# Fitting a minibinder to an IS200-like transposase

The target is a bacterial protein containing a transposase IS200-like domain. Its site is mostly helical, mixing aromatic, glycine and charged residues, and faces helices 4 and 5 of a 94-residue minibinder.

Target sequence: MIDRIYCHIVWTTRRREALIDASLARFLCGFFRGIASQEAARILEIGMVRTHVHVLARIRPTTNVSRLLQRLKGGSAAIAGKEHRAAAGVPLKWAKGYSIHSVGVRNVAAARAYLRDQPMHHPDQVITGWEGDSPEYEAGGADEWRSEGRRRI

Starting binder: QNDEELARLSPEQRELYERLRDAFERGASDEEIQAIFDEILALARRKGASPRDFRFLKALFNLLIDASEAADDEARFNRYTAMLAQLFYVAFAN

Predicted complex (target, then binder):
């Protein structure tokens, strides 16, 4: 009985530049969840500010975490480097690496709250115009990748 | 590998899918794969297409990513991961 494995994962923009805007953040929520489902993982919560990303993920013993992160970071950087209509005019690039910490089952709810409250912890880096991660948006975004019968939000 | 998704493709989408699949199966160069992908992107930009319209390519790109990992080819792994993400972003945003 060991398939309740939770990880808190964090990575930052290159040089901590304020590169994540509202439209990108909305897209990233669906994108990260779509990739996670293909990599034997499920993302429970996403916290973002302009300079960094927090993900709470449930993983399985078979999950290749390094591959998961390579796909999450590599895919999203390509979007901003080539396609994103960023108001900032600077393409998104990530710093190398990430931090990862286990989260005990009893601490999952507190971890979710901490991720949702990232704007409170970084008031100078709030993504203006972004409503935050949402379980309802989460289901809608993920449905774009799994099912025809669902509409995008 | 879902024949139902393939059956719903327009003739243009099916041609591009088959060209990409065939190129991959014969071990085509990165340049040839990129050229076919650029045509797919052009299609995705034309009508504000939905990511759903290009979902049929997900299985092929996952095979490319898996093959790149098995060959320890990090450059190709990153290239194919980026291509798939770019396609869905273009179709989603437009």
């Amino acid at each position: 009985m060991i398939d309740r494995i939770y990880c808190h994962i964090v990575w930052t923009t290159r040089r901590r530049e304020a590169l994540i805007d509202a439209s990108l953040a909305r897209f990233l929520c669906g994108f990260f969840r779509g990739i996670a489902s293909q990599e034997a993982a499920r993302i429970l919560e996403i916290g973002m500010v302009r300079t960094h990303v927090h993900v709470l993920a449930r993983i399985r013993p078979t999950t290749n975490v390094s591959r998961l992160l390579q796909r999450l970071k590599g895919g999203s950087a390509a979007i901003a480097g080539k396609e994103h209509r960023a108001a900032a005019g600077v393409p998104l690039k990530w710093a190398k690496g990430y931090s990862i910490h286990s989260v005990g089952v009893r601490n999952v709810a507190a971890a979710r709250a901490y991720l949702r409250d990232q704007p409170m912890h970084h008031p100078d880096q709030v993504i203006t115009g972004w409503e935050g991660d949402s379980p309802e948006y989460e289901a809608g975004g993920a449905d774009e990748w799994r099912s025809e019968g669902r509409r995008r939000i | 590998q879902n024949d139902e998704e393939l059956a719903r493709l327009s003739p243009e989408q099916r041609e591009l899918y088959e060209r990409l699949r065939d190129a991959f199966e014969r071990g085509a160069s990165d340049e040839e794969i990129q050229a076919i992908f650029d045509e797919i992107l052009a299609l995705a930009r034309r009508k504000g297409a939905s990511p759903r319209d290009f979902r049929f390519l997900k299985a092929l790109f996952n095979l490319l990513i898996d093959a790149s990992e098995a060959a320890d080819d990090e450059a190709r792994f990153n290239r194919y991961t980026a291509m798939l993400a770019q396609l869905f972003y273009v179709a989603f945003a437009n």

All structures and outcomes here are model predictions rather than experimental findings. Each variant is built from, and compared with, the working design, meaning the best binder so far.

## Helix 5 and the adjoining end of helix 4

Problem: What does Q86Y, on binder helix 5, do?

Solution: Predicted affinity is far lower. Gln86 rests against target Lys82 and Glu83 and hydrogen-bonds to the glutamate. With tyrosine, the binder has no reliable placement, perhaps because a rigid ring suits this charged loop less than a flexible chain does.

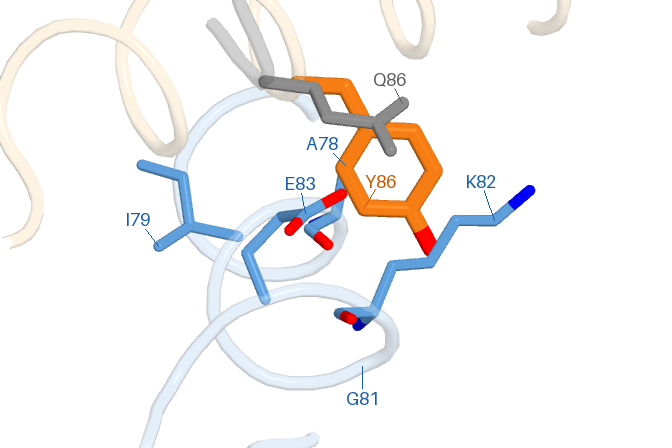
Q86Y near target Lys82 and Glu83, with the old side chain gray, the new one orange and target residues blue. The close-ups each come from a single predicted structure, whose polar contacts are dashed; only those that persist from model to model count as bonds in the text.

Problem: How does N78W, earlier on that helix, fare?

Solution: It comes out far behind in the prediction. Asn78 hydrogen-bonds to target Gln70, and the tryptophan variant cannot be positioned with confidence. The large indole may not fit where the small amide does.

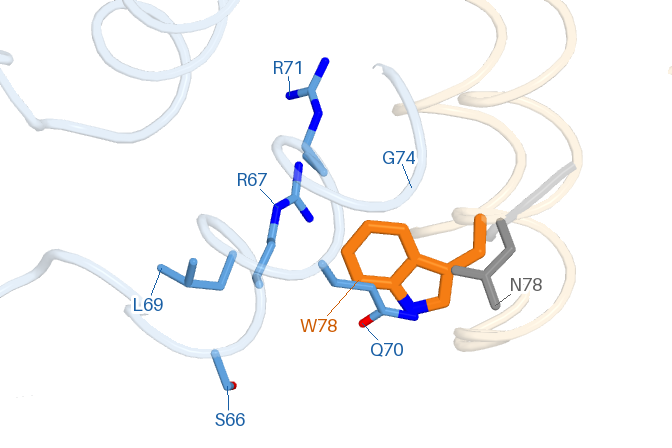
N78W near target Arg67, Gln70 and Arg71, overlaid on the earlier pose.

Problem: What follows from E69D on helix 4?

Solution: Predicted binding is reduced. Glu69 forms a salt bridge with target Arg67. Aspartate keeps the charge but is one carbon shorter, so it may reach poorly, though the modelled complex is too uncertain to confirm this.

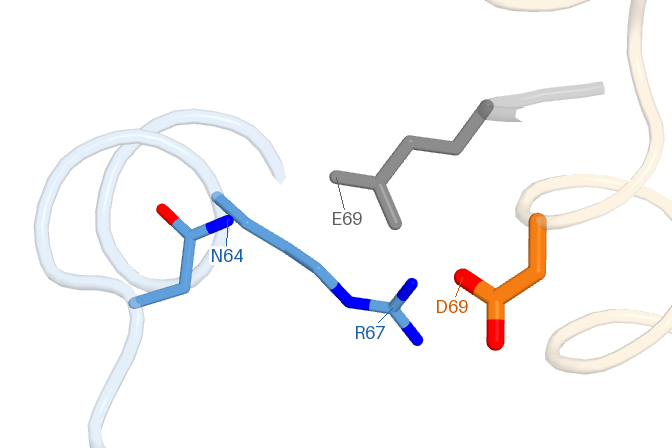
E69D near target Asn64 and Arg67, overlaid on the earlier pose.

Problem: Back on helix 5, what about N78F?

Solution: The predicted effect is strongly negative. Phenylalanine cannot make asparagine's hydrogen bond to target Gln70, and no dependable pose emerges. Together with tryptophan, it suggests that aromatic bulk is unwelcome here.

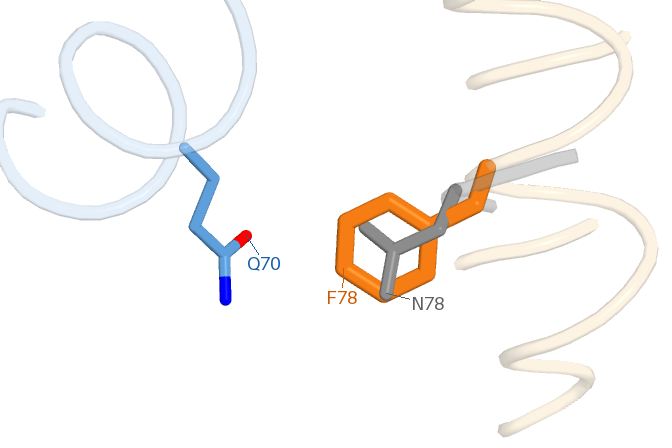
N78F beside target Gln70.

Problem: One turn along, what does T81D bring?

Solution: It is predicted to destabilize the complex. Thr81 lies against target Arg71, which might seem to invite an acid, yet the aspartate variant's placement is unclear. Stripping water from a carboxylate may cost more than the attraction repays.

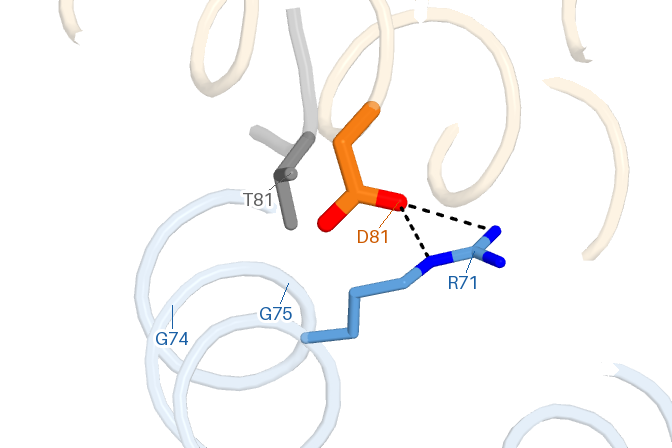
T81D with target Arg71, Gly74 and Gly75.

Problem: And T81N at the same position?

Solution: Predicted affinity is far higher, and this becomes the working design. Asn81 keeps the packing against target Arg71 and adds hydrogen bonds to its backbone and side chain. An amide can donate as well as accept, which probably separates it from the similarly sized aspartate. Elsewhere, binder Phe92 gains contact with target Arg26, while binder Arg55 and Asn62 lose their respective hydrogen bonds to the target's Arg146 backbone and Gln38.

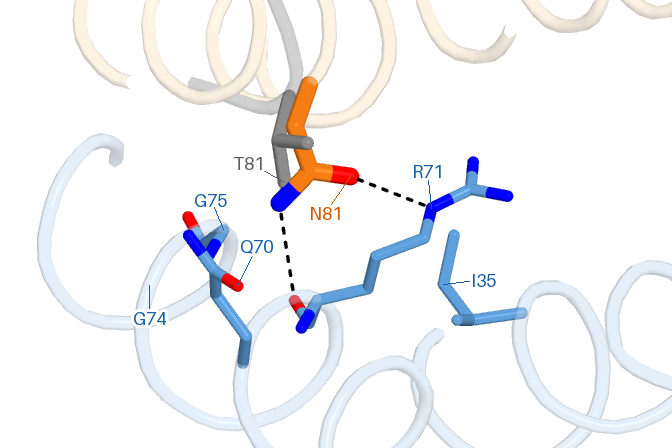
T81N with target Gln70, Arg71, Gly74 and Gly75.

## Across the two-helix face

Problem: What happens with K58N on helix 4?

Solution: Predicted binding is sharply reduced. Lys58 only grazes target Gln38 in the working design, yet the shorter, neutral asparagine leaves the pose unresolved. So faint a contact does not explain the loss.

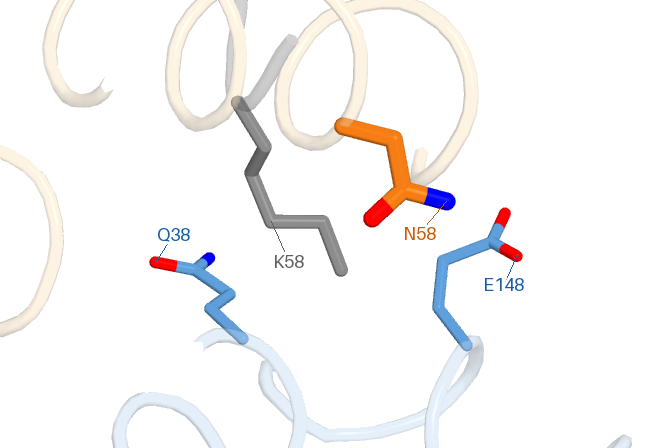
K58N near target Gln38 and Glu148, overlaid on the earlier pose.

Problem: How does Y89H on helix 5 compare?

Solution: It falls far behind in the prediction. Tyr89 nestles among target Phe27, Ile79, Glu83 and His84, hydrogen-bonding to the last. Histidine yields no trustworthy arrangement, and its smaller, more polar ring may fill this partly hydrophobic niche poorly.

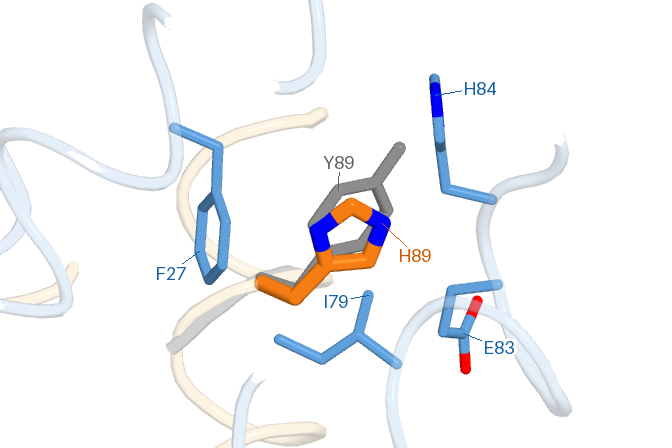
Y89H among target Phe27, Ile79, Glu83 and His84, overlaid on the earlier pose.

Problem: What is the effect of D66L on helix 4?

Solution: The change is predicted to destabilize the complex greatly. Asp66 shares target Arg67 with binder Glu69. Leucine cannot form that salt bridge, which plausibly accounts for the now doubtful pose.

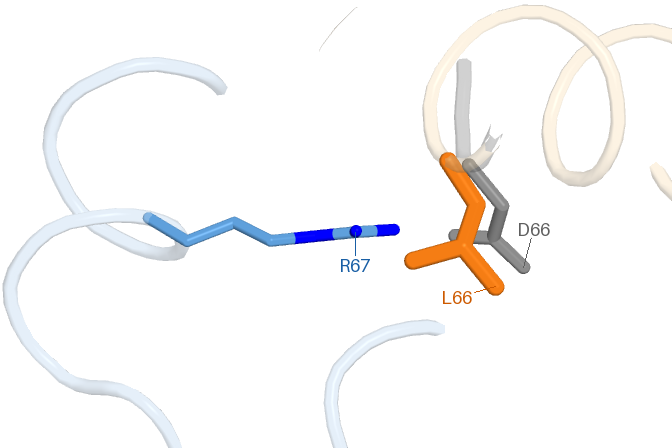
D66L beside target Arg67, overlaid on the earlier pose.

Problem: On helix 5, what does F77Y do?

Solution: Predicted affinity is much lower. Phe77 lies across target Arg67, Gln70 and Arg71, whose side-chain carbons offer a surface for a ring. The tyrosine variant has no clear docking position, possibly because its hydroxyl lacks room or a partner.

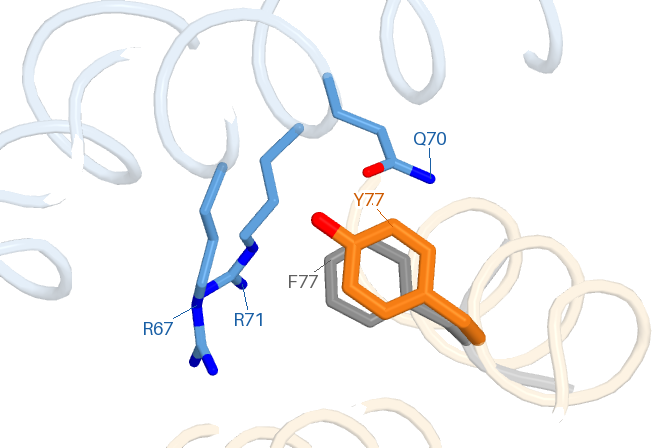
F77Y with target Arg67, Gln70 and Arg71, overlaid on the earlier pose.

Problem: What comes of I65L on helix 4?

Solution: The predicted effect is large and negative, and the placement becomes unreliable. Ile65 merely brushes target Arg67 and Arg71, so contacts explain little. Moving the side chain's branch might disturb local packing.

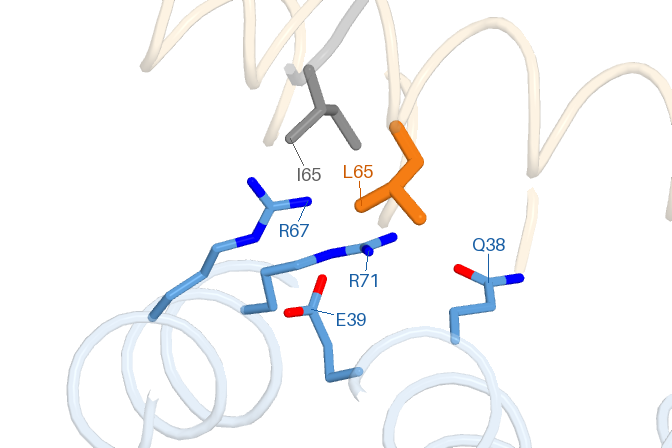
I65L near target Gln38, Arg67 and Arg71, overlaid on the earlier pose.

Problem: With Asn81 present, how does E69D fare?

Solution: It comes out far behind in the prediction. Glu69 here both leans on target Arg67 and salt-bridges to it, whereas aspartate again leaves the pose in doubt. Losses in both backgrounds suggest that length matters alongside charge.

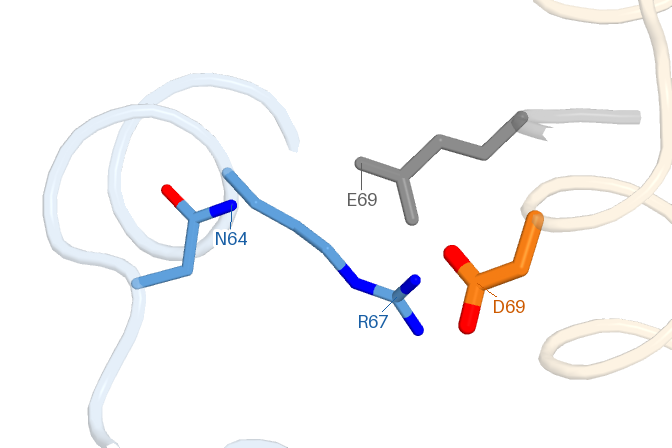
E69D with target Asn64 and Arg67, overlaid on the earlier pose.

Problem: What do E74D, Q86E and Y89F, all on helix 5, do together?

Solution: Predicted binding is greatly reduced, and no convincing complex emerges. Glu74 has only a glancing contact with target Gln70 to lose. Q86E puts an acid where glutamine bonds to target Glu83, and Y89F removes the hydroxyl available to target His84. Either could hurt, but no single change can be blamed.

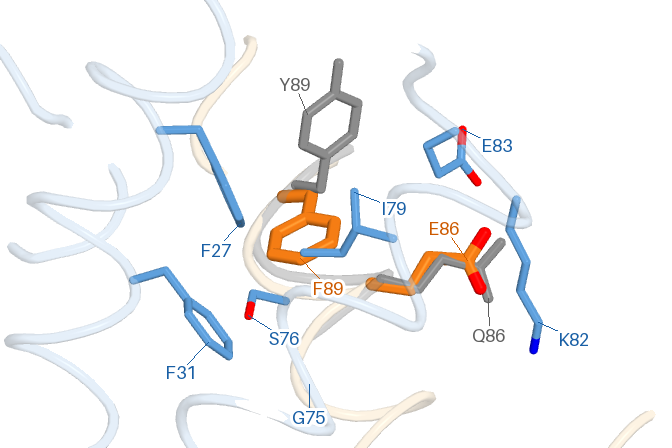
Y89F and Q86E near target Phe27, Ile79, Lys82 and Glu83, overlaid on the earlier pose.

## The rim of the interface

Problem: What about E74Y, early in helix 5?

Solution: Predicted binding is essentially unchanged, and the working design stays. Glu74 hardly reaches target Gln70, and tyrosine finds no lasting partner. The pose shifts and binder Phe88 loses contact with target Trp145, at little apparent net cost.

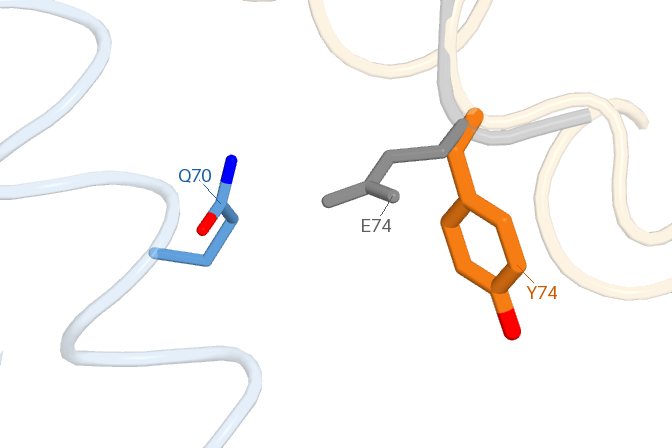
E74Y with target Gln70.

Problem: And R52L, early in helix 4?

Solution: Predicted affinity is far lower, with no well-defined pose. Arg52 has no consistent partner on the target, so the contacts leave this result unexplained.

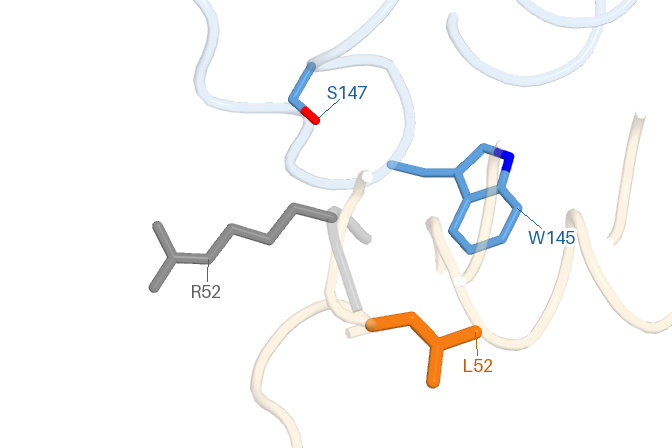
R52L with target Trp145 and Ser147, overlaid on the earlier pose.

## Along the target helix from Phe27 to Gln38

Problem: What does F88Y on helix 5 do?

Solution: Predicted binding is improved, and the change joins T81N in the working design. Phe88 rests on target Trp145, whereas Tyr88 lies against target Phe27, Gly30, Phe31 and Gly34. Glycines leave a shallow surface where a ring can approach closely, so the benefit may come from repacking; no hydrogen bond appears for the hydroxyl.

Binder Ile65, Ala85 and Phe92 also gain packing against target Arg71, Phe27 and Gly30, respectively. In exchange, binder Ala85, Gln86 and Phe92 give up packing against target Ile79, Glu83 and Arg26.

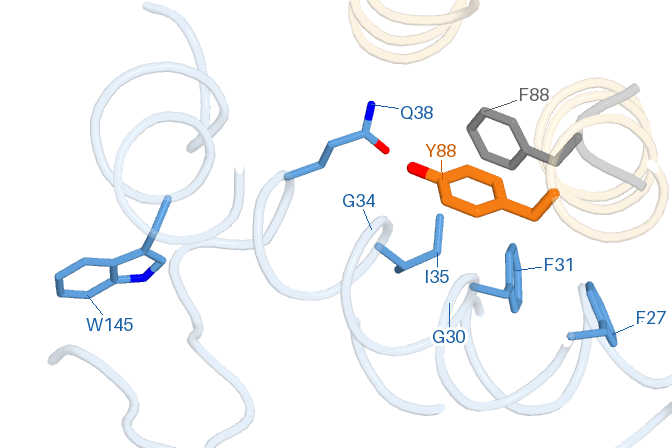
F88Y with target Phe27, Gly30, Phe31, Gly34 and Trp145.

Problem: How do K58N and N62S on helix 4 combine with Q86R on helix 5?

Solution: The variant comes out ahead in the prediction, and all three changes are kept. Lys58, by now making a backbone hydrogen bond to target Gln38 and a salt bridge with target Glu144, gives way to an asparagine that simply rests against Gln38. Ser62 preserves Asn62's packing on that same glutamine. Arg86 replaces Gln86's hydrogen bond to target Glu83 with packing, close to the like charge of target Lys82.

These contacts do not readily explain the gain, and no one change earns the credit. K58N alone is strongly unfavorable in the earlier prediction, so its effect seems to depend on context.

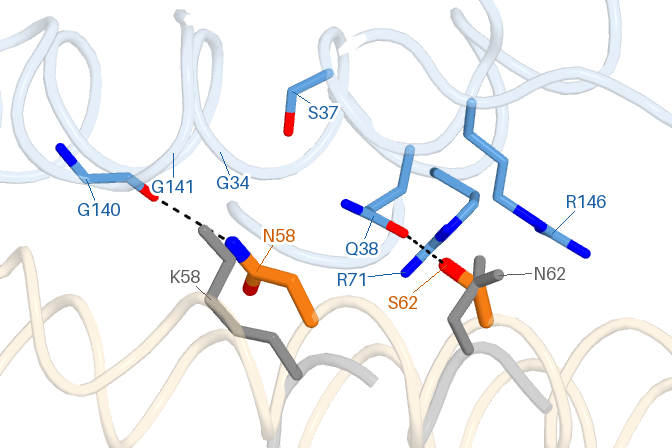
K58N and N62S near target Gly34, Ser37, Gln38 and Arg71.

## The whole interface

The best design overall carries K58N, N62S, T81N, Q86R and F88Y. It comes out far ahead of the start in the prediction, with a confidently modelled interface.

Final binder: QNDEELARLSPEQRELYERLRDAFERGASDEEIQAIFDEILALARRKGASPRDFRFLNALFSLLIDASEAADDEARFNRYNAMLARLYYVAFAN

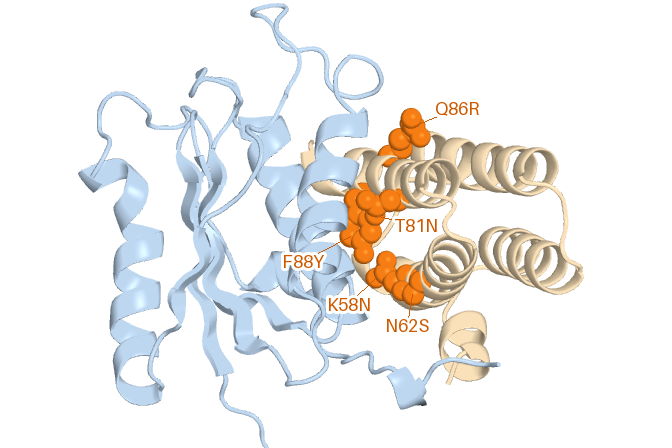
The final complex, with the target pale blue, the binder pale orange and side chains that differ from the start as orange spheres.

What, then, does this target want? On binder helix 5, the predictions favor a neutral amide at position 81 to hydrogen-bond with target Arg71, and tyrosine at 88 over the target's Gly30 and Gly34. They also favor keeping binder Phe77 against target Arg67, Gln70 and Arg71, and binder Tyr89 in the niche by target Phe27 and His84. On helix 4, they favor acids at 66 and 69 facing target Arg67, with glutamate's length at 69. Small polar residues at 58 and 62 with arginine at 86 are supported only as a set.

The predictions argue against aromatic rings at binder position 78, tyrosine at 77 or 86, aspartate at 69 or 81, histidine at 89 and leucine at 66. They also favor retaining binder Arg52 and Ile65, where leucine fares badly despite there being little direct contact to lose.